The target is very short patch repair endonuclease from Pseudomonadota, possibly just one domain of it.

Target sequence: MGRKPFDDVDPARRRVMAAIRSKNTRPERLVRSALHAVGYRFRVHVSGLPGRPDIVFPQRKVAIFVHGCFWHQHPGCSLARLPRVRLDYWGPKLRRNMERDAANIGKLLDLGWRVHTVWECSLRGNLWMSNLRDVLGPQRMVRPASFPEPSEFAQITF

Starting minibinder sequence: MDFSDLSKAQKRELVRILERDIAEAERQFEEAEANDEGGGEKDSLAFQIYFLDRVVEQLKEEIAQ

Backbone model:
């Protein structure tokens, strides 16, 4: 049973991986669930639309992207800070993604779509849902007693 | 993160381990990008790479002190 002291870093690695898990969520699932709960109905897989928007309202011609702040480089957001190392590797990759996002939005606008972005960092508050309701207007089937409270969305951590 | 419970030798070992984790996450990201998979998985992998890079940078700074 020979064990070297230097090999006992597994607990520290587990702490690092646990921290990743606590921040590694699927924000598009949260937005889809919230919209569905308040009575909106939408599509999530529409072939041929530029950028494959996360949520699509075909009759209203509204396309919604739910963006992670790091990968899509949310301007002015602390979650979007570039890594301090390997910037020559990361800079071009993130720039290419930002250019692709802009191009896809431009294509959707040219096709007559309204485009809205929900950033990951906004999901801790309730402003994102009120903004979406302003964009979308009334639900097709309104159920006033089933509207979720804004505080329910504020409890979700990303 | 708090690594005050680790010696410099343990921090060096943790750096080696985390750098392997980064390489694996980068491989998975490249694979997901090549398959044109949905943004949720790529976003998750990109965050893992970013977070791990920050931890490695912190550990290297602490080792150099």
């Amino acid at each position: 049973m020979g064990r070297k002291p230097f090999d006992d870093v597994d607990p520290a690695r587990r702490r690092v991986m646990a921290a990743i898990r606590s921040k590694n969520t699927r924000p598009e699932r949260l937005v889809r669930s919230a919209l569905h709960a308040v009575g909106y109905r939408f599509r999530v897989h529409v072939s041929g639309l530029p950028g494959r928007p996360d949520i699509v309202f075909p009759q209203r011609k509204v396309a919604i992207f739910v963006h992670g702040c790091f990968w899509h480089q949310h301007p002015g957001c602390s979650l979007a800070r570039l890594p301090r190392v390997r910037l020559d590797y990361w800079g071009p990759k993130l720039r290419r993604n930002m250019e692709r996002d802009a191009a896809n939005i431009g294509k959707l606008l040219d096709l007559g779509w309204r485009v809205h972005t929900v950033w990951e960092c906004s999901l801790r508050g309730n402003l994102w849902m009120s903004n979406l309701r302003d964009v979308l207007g009334p639900q097709r089937m309104v159920r006033p007693a089933s509207f979720p409270e804004p505080s329910e969305f504020a409890q979700i951590t990303f | 993160m708090d690594f005050s419970d680790l010696s410099k030798a343990q921090k060096r070992e943790l750096v080696r381990i985390l750098e392997r984790d980064i390489a694996e996450a980068e491989r998975q990201f490249e694979e997901a990008e090549a398959n044109d998979e949905g943004g949720g998985e790529k976003d998750s992998l990109a965050f893992q790479i970013y977070f791990l890079d920050r931890v490695v940078e912190q550990l290297k700074e602490e080792i150099a002190q």

All structures and effects on binding here are computed predictions, presumably reasonable but not measured.

## Variant 1: position 5

Changing the binder's aspartate 5 to asparagine leaves the ranking about the same. In the N-terminal loop, Asp5 forms a salt bridge with the target's Arg15, whereas neutral Asn5 only grazes Arg15 and Asp8. The bridge appears dispensable, but the starting design remains the best so far.

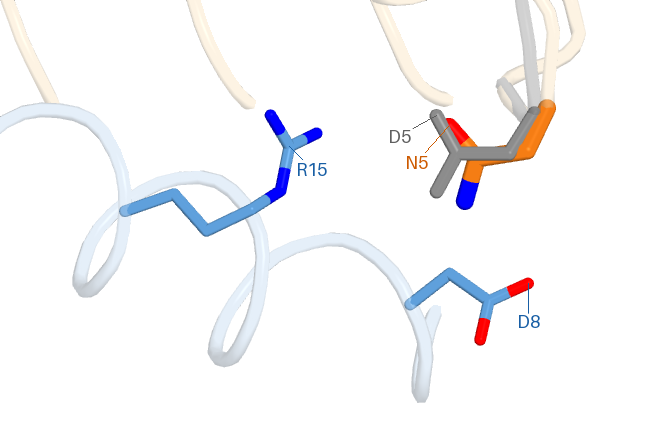
Aspartate 5 to asparagine near the target's Asp8 and Arg15, with the old side chain gray, the new one orange and target residues blue. Here and below, any dashes link polar atoms that lie close in one sampled model; the discussion ignores those that don't recur across predictions.

## Variant 2: position 5

Substituting aspartate 5 to tyrosine is predicted to be tolerated, with no real gain. The tyrosine lies against the target's Arg15 and hydrogen bonds to it, plausibly a fair exchange for the salt bridge. Asp5 stays.

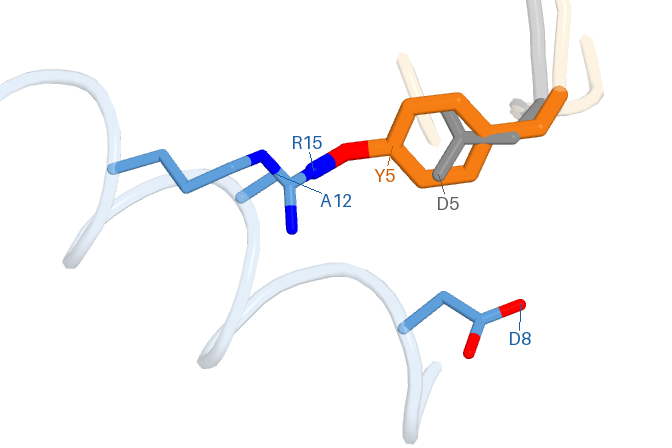
Aspartate 5 to tyrosine, with the target's Asp8, Ala12 and Arg15.

## Variant 3: positions 14 and 22

With leucine 14 to lysine and isoleucine 22 to valine, both in helix 1, the design ranks lower. Originally, Leu14 rests against the target's Arg13 and Ile22 brushes its Arg86. The variant cannot be placed reliably on the target. A lysine beside Arg13 could be repelled, but the two effects cannot be separated, and neither substitution is kept.

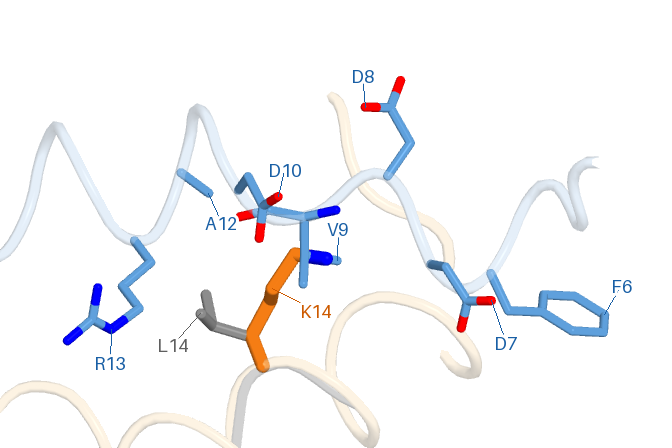
Leucine 14 to lysine, overlaid on the earlier pose, with target residues including Val9, Ala12 and Arg13.

## Variant 4: position 36

Aspartate 36 to valine makes no appreciable difference to the calculation. Asp36, in the loop between the binder's helices, only skims the target's Arg52, and valine finds no stable partner. There seems to be little to lose here in this design, and Asp36 is retained.

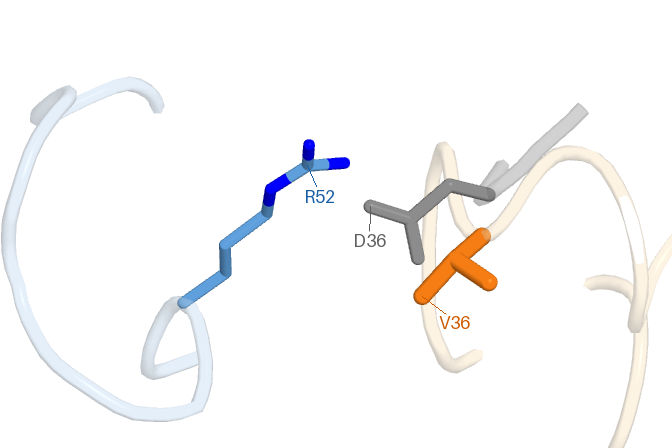
Aspartate 36 to valine, beside the target's Arg52.

## Variant 5: position 10

The ranking holds steady with glutamine 10 to glycine. Removing this helix 1 side chain leaves only faint contact with the target's Phe6 and Val9. The binder's Leu6 takes over the packing against Val9, which may compensate. The substitution is not adopted.

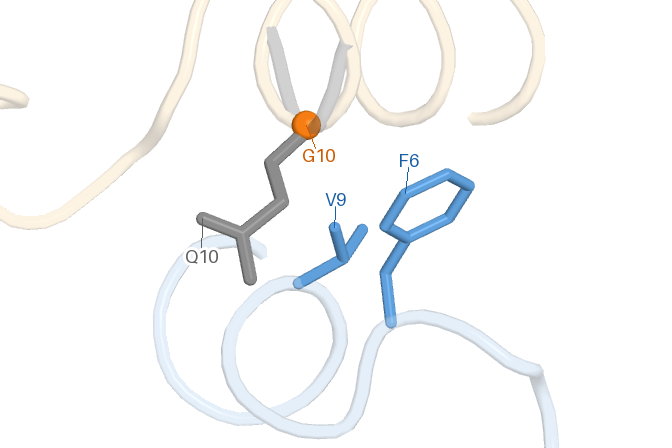
Glutamine 10 to glycine, with the target's Phe6 and Val9.

## Variant 6: position 14

Leucine 14 to tyrosine is expected to hurt. Leucine sits against the target's Arg13, while tyrosine lies on Val9 and Ala12 and hydrogen bonds to the Ala12 backbone. The binder also loses packing from Gln10 to the target's Val9 and from Asp21 to its Met17. The larger ring may disturb the seating of helix 1, and Leu14 stays.

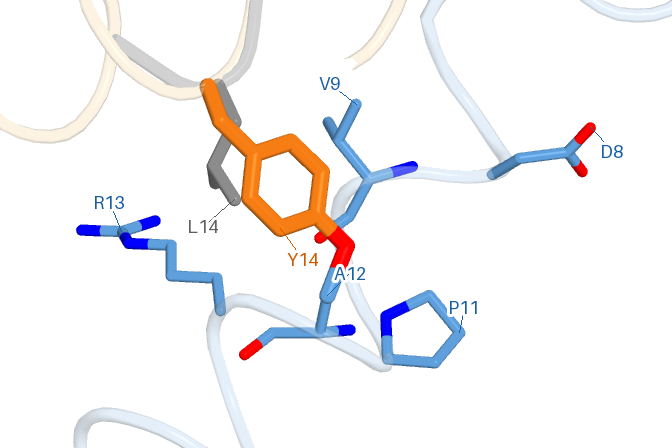
Leucine 14 to tyrosine, with target residues including Val9, Ala12 and Arg13.

## Variant 7: position 49

The modelled interface improves with isoleucine 49 to valine. Both side chains reach from helix 2 to the target's Trp90, but with valine the binder's Phe29 also meets that ring, and its Glu26 hydrogen bonds to it. Removing one carbon probably lets helix 1 settle around the tryptophan. This becomes the best design so far.

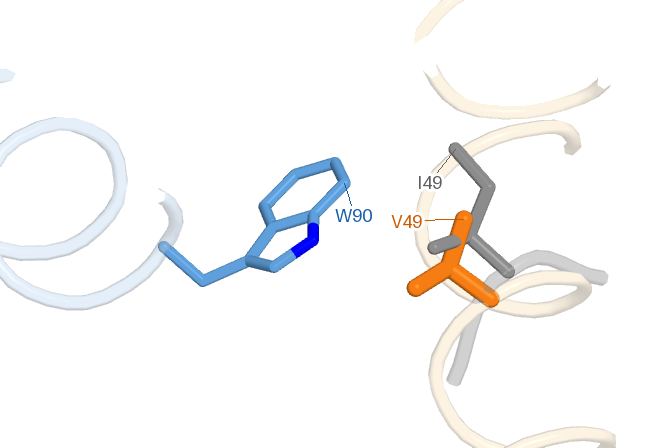
Isoleucine 49 to valine, against the target's Trp90.

## Variant 8: position 57

Glutamate 57 to glutamine is disfavored by the calculation. On helix 2, Glu57 forms a salt bridge with the target's Arg84, and glutamine keeps only the packing. The binder shifts, and the bridge to the target's Arg86 passes from Glu26 to Glu30. The negative charge may help position the binder along this basic loop, and it is retained.

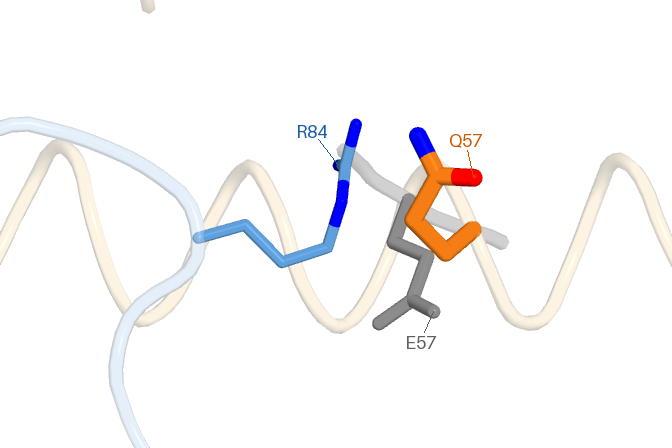
Glutamate 57 to glutamine, with the target's Arg84.

## Variant 9: positions 17 and 53

Combining isoleucine 17 to alanine with aspartate 53 to glutamine ranks lower. On helix 1, alanine gives up most of the packing against the target's Arg13. On helix 2, Asp53 contacts the target's Pro83 and Val85 and hydrogen bonds to the backbone of Arg84 and Val85, while glutamine hardly reaches Val85. The binder also moves. Either substitution could be responsible, and the pair is dropped.

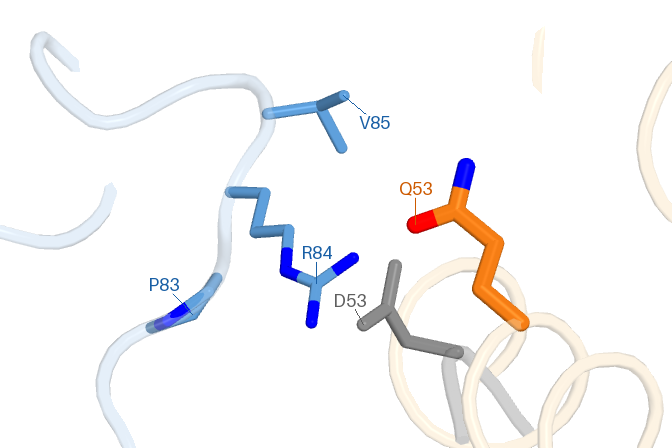
Aspartate 53 to glutamine, with the target's Pro83, Arg84 and Val85.

## Variant 10: position 43

Aspartate 43 to glutamate is predicted to be advantageous. Early in helix 2, aspartate touches the target's Trp71 and hydrogen bonds to its Gly68 backbone. Glutamate keeps the Trp71 contact and reaches His72, making both packing and a hydrogen bond. The binder's Tyr50 also gains contact with the target's Pro83 and Trp90, though Glu26 leaves Trp90. Extra reach with the same charge seems to suit this site. This is now the best design so far, carrying Val49 and Glu43.

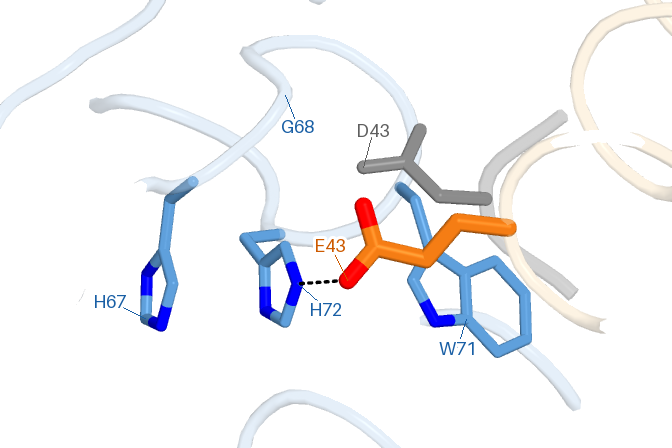
Aspartate 43 to glutamate, with the target's His67, Gly68, Trp71 and His72.

## Variant 11: position 18

With leucine 18 to tyrosine, the modelled interface deteriorates sharply. This helix 1 leucine lightly touches the target's Arg13, Val16 and Met17. Tyrosine presses more fully against Arg13 and Val16, but other contacts disappear, including that of the binder's Asp21 with the target's Met17. The ring may be too bulky to fit against the target's helix without displacing its neighbors. Leu18 stays.

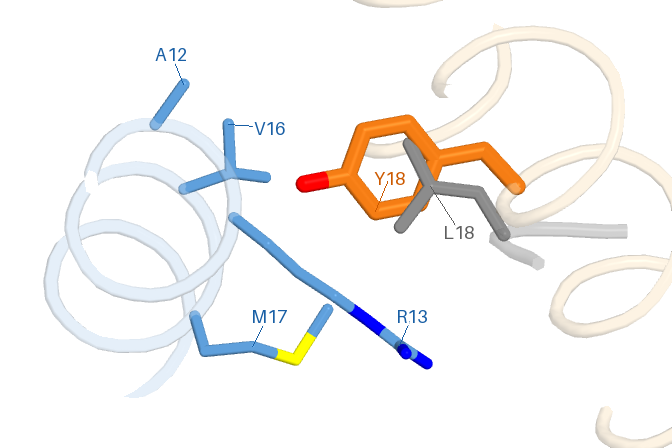
Leucine 18 to tyrosine, with the target's Ala12, Arg13, Val16 and Met17.

## Variant 12: position 30

Glutamate 30 to arginine is predicted to be damaging. Glu30, on helix 1, forms a salt bridge with the target's Lys93. Arginine loses it and, although it lies against the target's Tyr89, brings a positive charge near Arg86. Trading attraction for repulsion is the likely cost, and the variant is set aside.

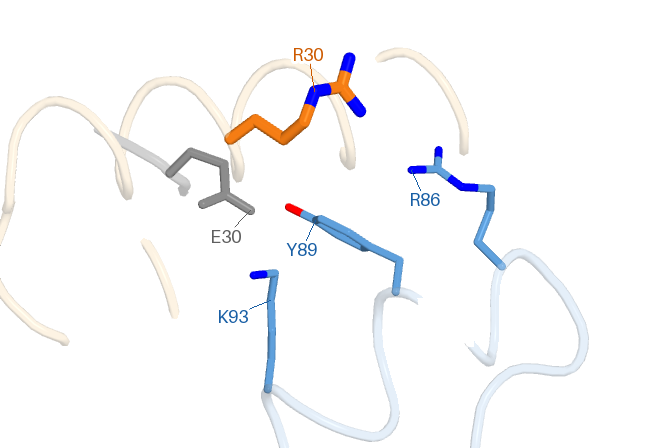
Glutamate 30 to arginine, with the target's Arg86, Tyr89 and Lys93.

## Variant 13: position 33

Glutamate 33 to methionine ranks far lower. Late in helix 1, Glu33 pairs with the target's Arg100, whereas methionine makes no consistent contact. A backbone hydrogen bond from the binder's Ser44 to the target's Asn24 also goes. The penalty may come from losing the salt bridge with nothing in its place. The substitution is not kept.

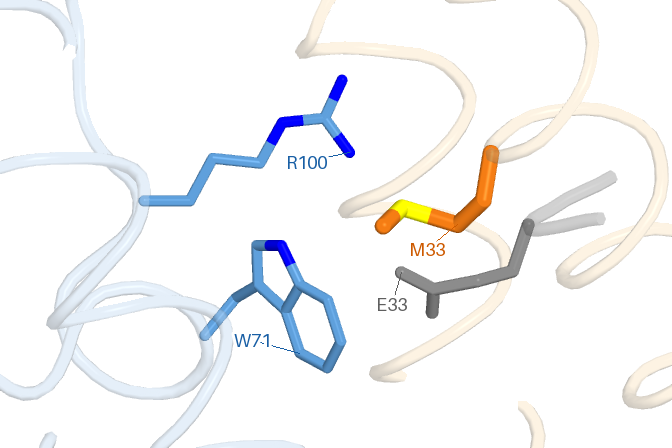
Glutamate 33 to methionine, with the target's Trp71 and Arg100.

## Variant 14: position 53

On its own, aspartate 53 to glutamine is favored by the calculation. In the best design so far, Asp53 forms a salt bridge with the target's Arg86 and a hydrogen bond with its Trp90. Glutamine gives up the bridge but keeps the hydrogen bond and the packing against Arg86. The binder's Phe29, Glu33 and Tyr50 gain contact with the target's Trp90, Trp71 and Val85, respectively, which may outweigh the lost charge.

Gln53 joins the best design so far. This casts suspicion on Ala17 in variant 9, although that variant also lacks Glu43 and sits differently.

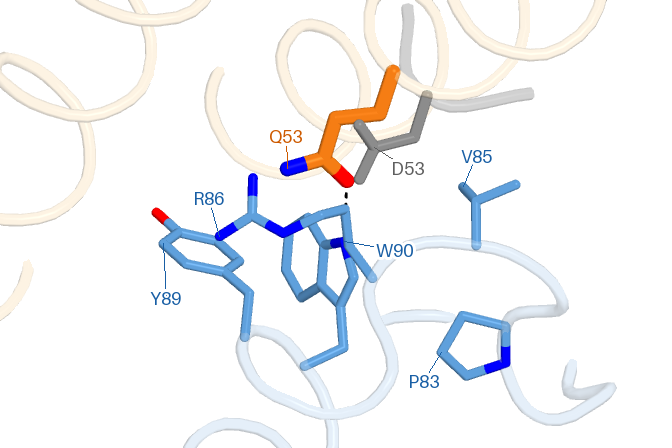
Aspartate 53 to glutamine, with target residues including Val85, Arg86 and Trp90.

## Variant 15: position 26

The calculation disfavors glutamate 26 to glutamine. Glu26, on helix 1, bridges to the target's Arg86 and rests against Tyr89, while glutamine offers only a hydrogen bond to Tyr89. The target's Lys93 switches from the binder's Glu30 to Glu33, which abandons Arg100. These charge pairs seem to depend on one another, and Glu26 stays.

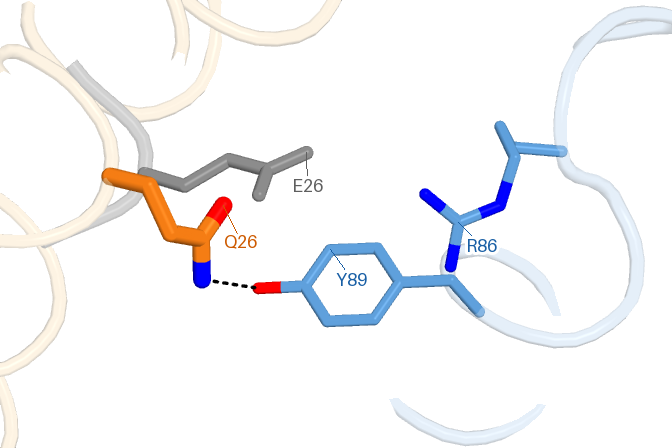
Glutamate 26 to glutamine, with the target's Arg86 and Tyr89.

## Variant 16: position 41

Glutamate 41 to glutamine is predicted to be neutral. At the start of helix 2, either side chain makes only glancing contact with the target's Arg26, so the charge probably contributes little. The best design so far is unchanged.

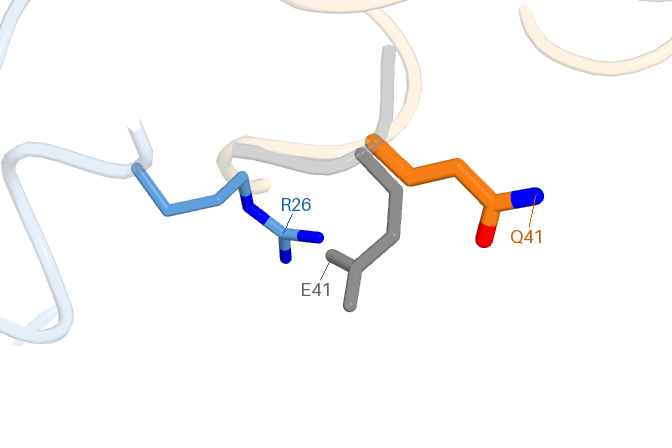
Glutamate 41 to glutamine, near the target's Arg26.

## Variant 17: positions 14 and 30

Together, leucine 14 to tyrosine and glutamate 30 to glutamine are expected to hurt badly. Beforehand, Leu14 contacts the target's Val9 and Arg13, and Glu30 has a hydrogen bond to its Tyr89 and a salt bridge to its Lys93. Afterward, no dependable binding arrangement emerges. Tyr14 already ranks lower alone, and removing the charge may compound the harm, but their shares are unknown. Both are discarded.

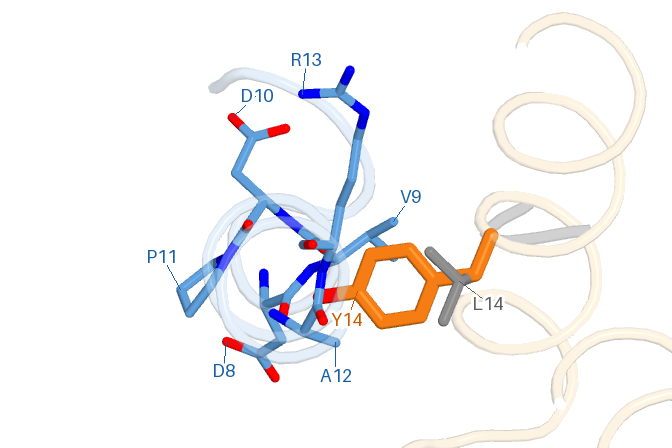
Leucine 14 to tyrosine, overlaid on the earlier pose, with target residues including Val9, Ala12 and Arg13.

## Variant 18: positions 33 and 50

Pairing glutamate 33 to leucine with tyrosine 50 to leucine ranks higher. Leu33 loses salt bridges to the target's Arg96 and Arg100 but stays against Trp71, and the binder's Asp36 takes up Arg100. On helix 2, Leu50 preserves the tyrosine's contacts with the target's Phe70, Pro83 and Trp90, while losing Val85 and a hydrogen bond to the Arg84 backbone. The binder's Gln53 now covers Val85.

Unlike Met33 earlier, Leu33 has a hydrophobic partner and a neighbor that replaces its Arg100 bridge, which may explain the contrast. Neither leucine can be credited alone, and both enter the best design so far.

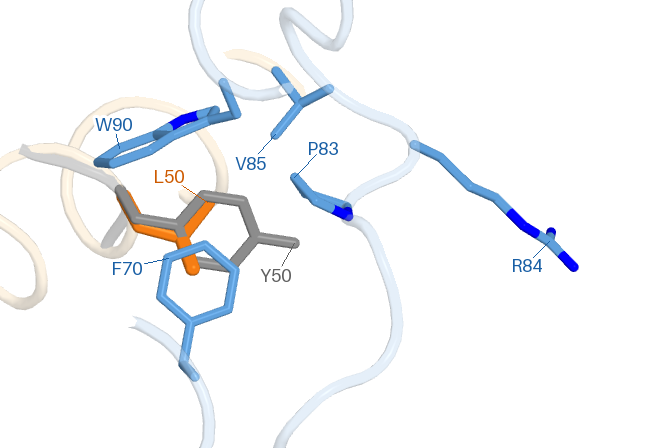
Tyrosine 50 to leucine, with the target's Phe70, Pro83, Arg84, Val85 and Trp90.

## Variant 19: position 13

Glutamate 13 to isoleucine ranks about level. On helix 1, glutamate touches the target's Phe6 and Val9, and isoleucine only Val9. A more hydrophobic side chain brings no evident benefit here, so Glu13 stays.

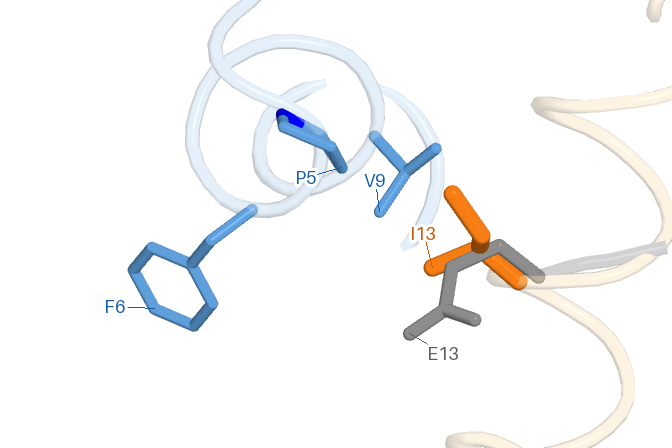
Glutamate 13 to isoleucine, with the target's Pro5, Phe6 and Val9.

## What the predictions favor

The best design overall is variant 18, which carries Leu33, Glu43, Val49, Leu50 and Gln53. It ranks far higher than the start, and its interface is predicted with confidence.

Final sequence: MDFSDLSKAQKRELVRILERDIAEAERQFEEALANDEGGGEKESLAFQVLFLQRVVEQLKEEIAQ

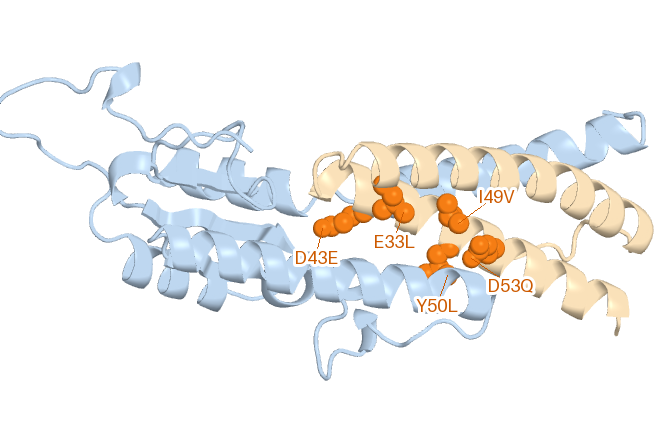
The final complex, with the target pale blue, the binder pale orange and side chains that differ from the start as orange spheres.

The predictions favor close hydrophobic packing around the target's Phe70, Trp71 and Trp90. The binder supplies this through Phe29, valine at 49, and leucines at 33 and 50, the last two supported only as a pair. Alongside them, longer polar side chains do well: glutamate at 43 reaches the target's His72, and glutamine at 53 hydrogen bonds to its Trp90.

The basic residues around that patch favor acidic partners, particularly the binder's Glu26 for the target's Arg86 and Glu30 for its Lys93. Glu57 is also preferred over glutamine, and Asp36 ends up pairing with the target's Arg100. Charge matters little at binder positions 5 and 41.

Along the target's helix from Arg13 to Lys23, leucine is favored over tyrosine at binder positions 14 and 18, and Ile17 is probably worth keeping. The binder's Phe47, Phe51, Leu52 and Val55 also cover this helix, though no variant tests them. The calculations argue against bulky rings at 14 and 18, a positive charge at 30, neutralizing 26 or 57, and removing the charge at 33 without a replacement contact.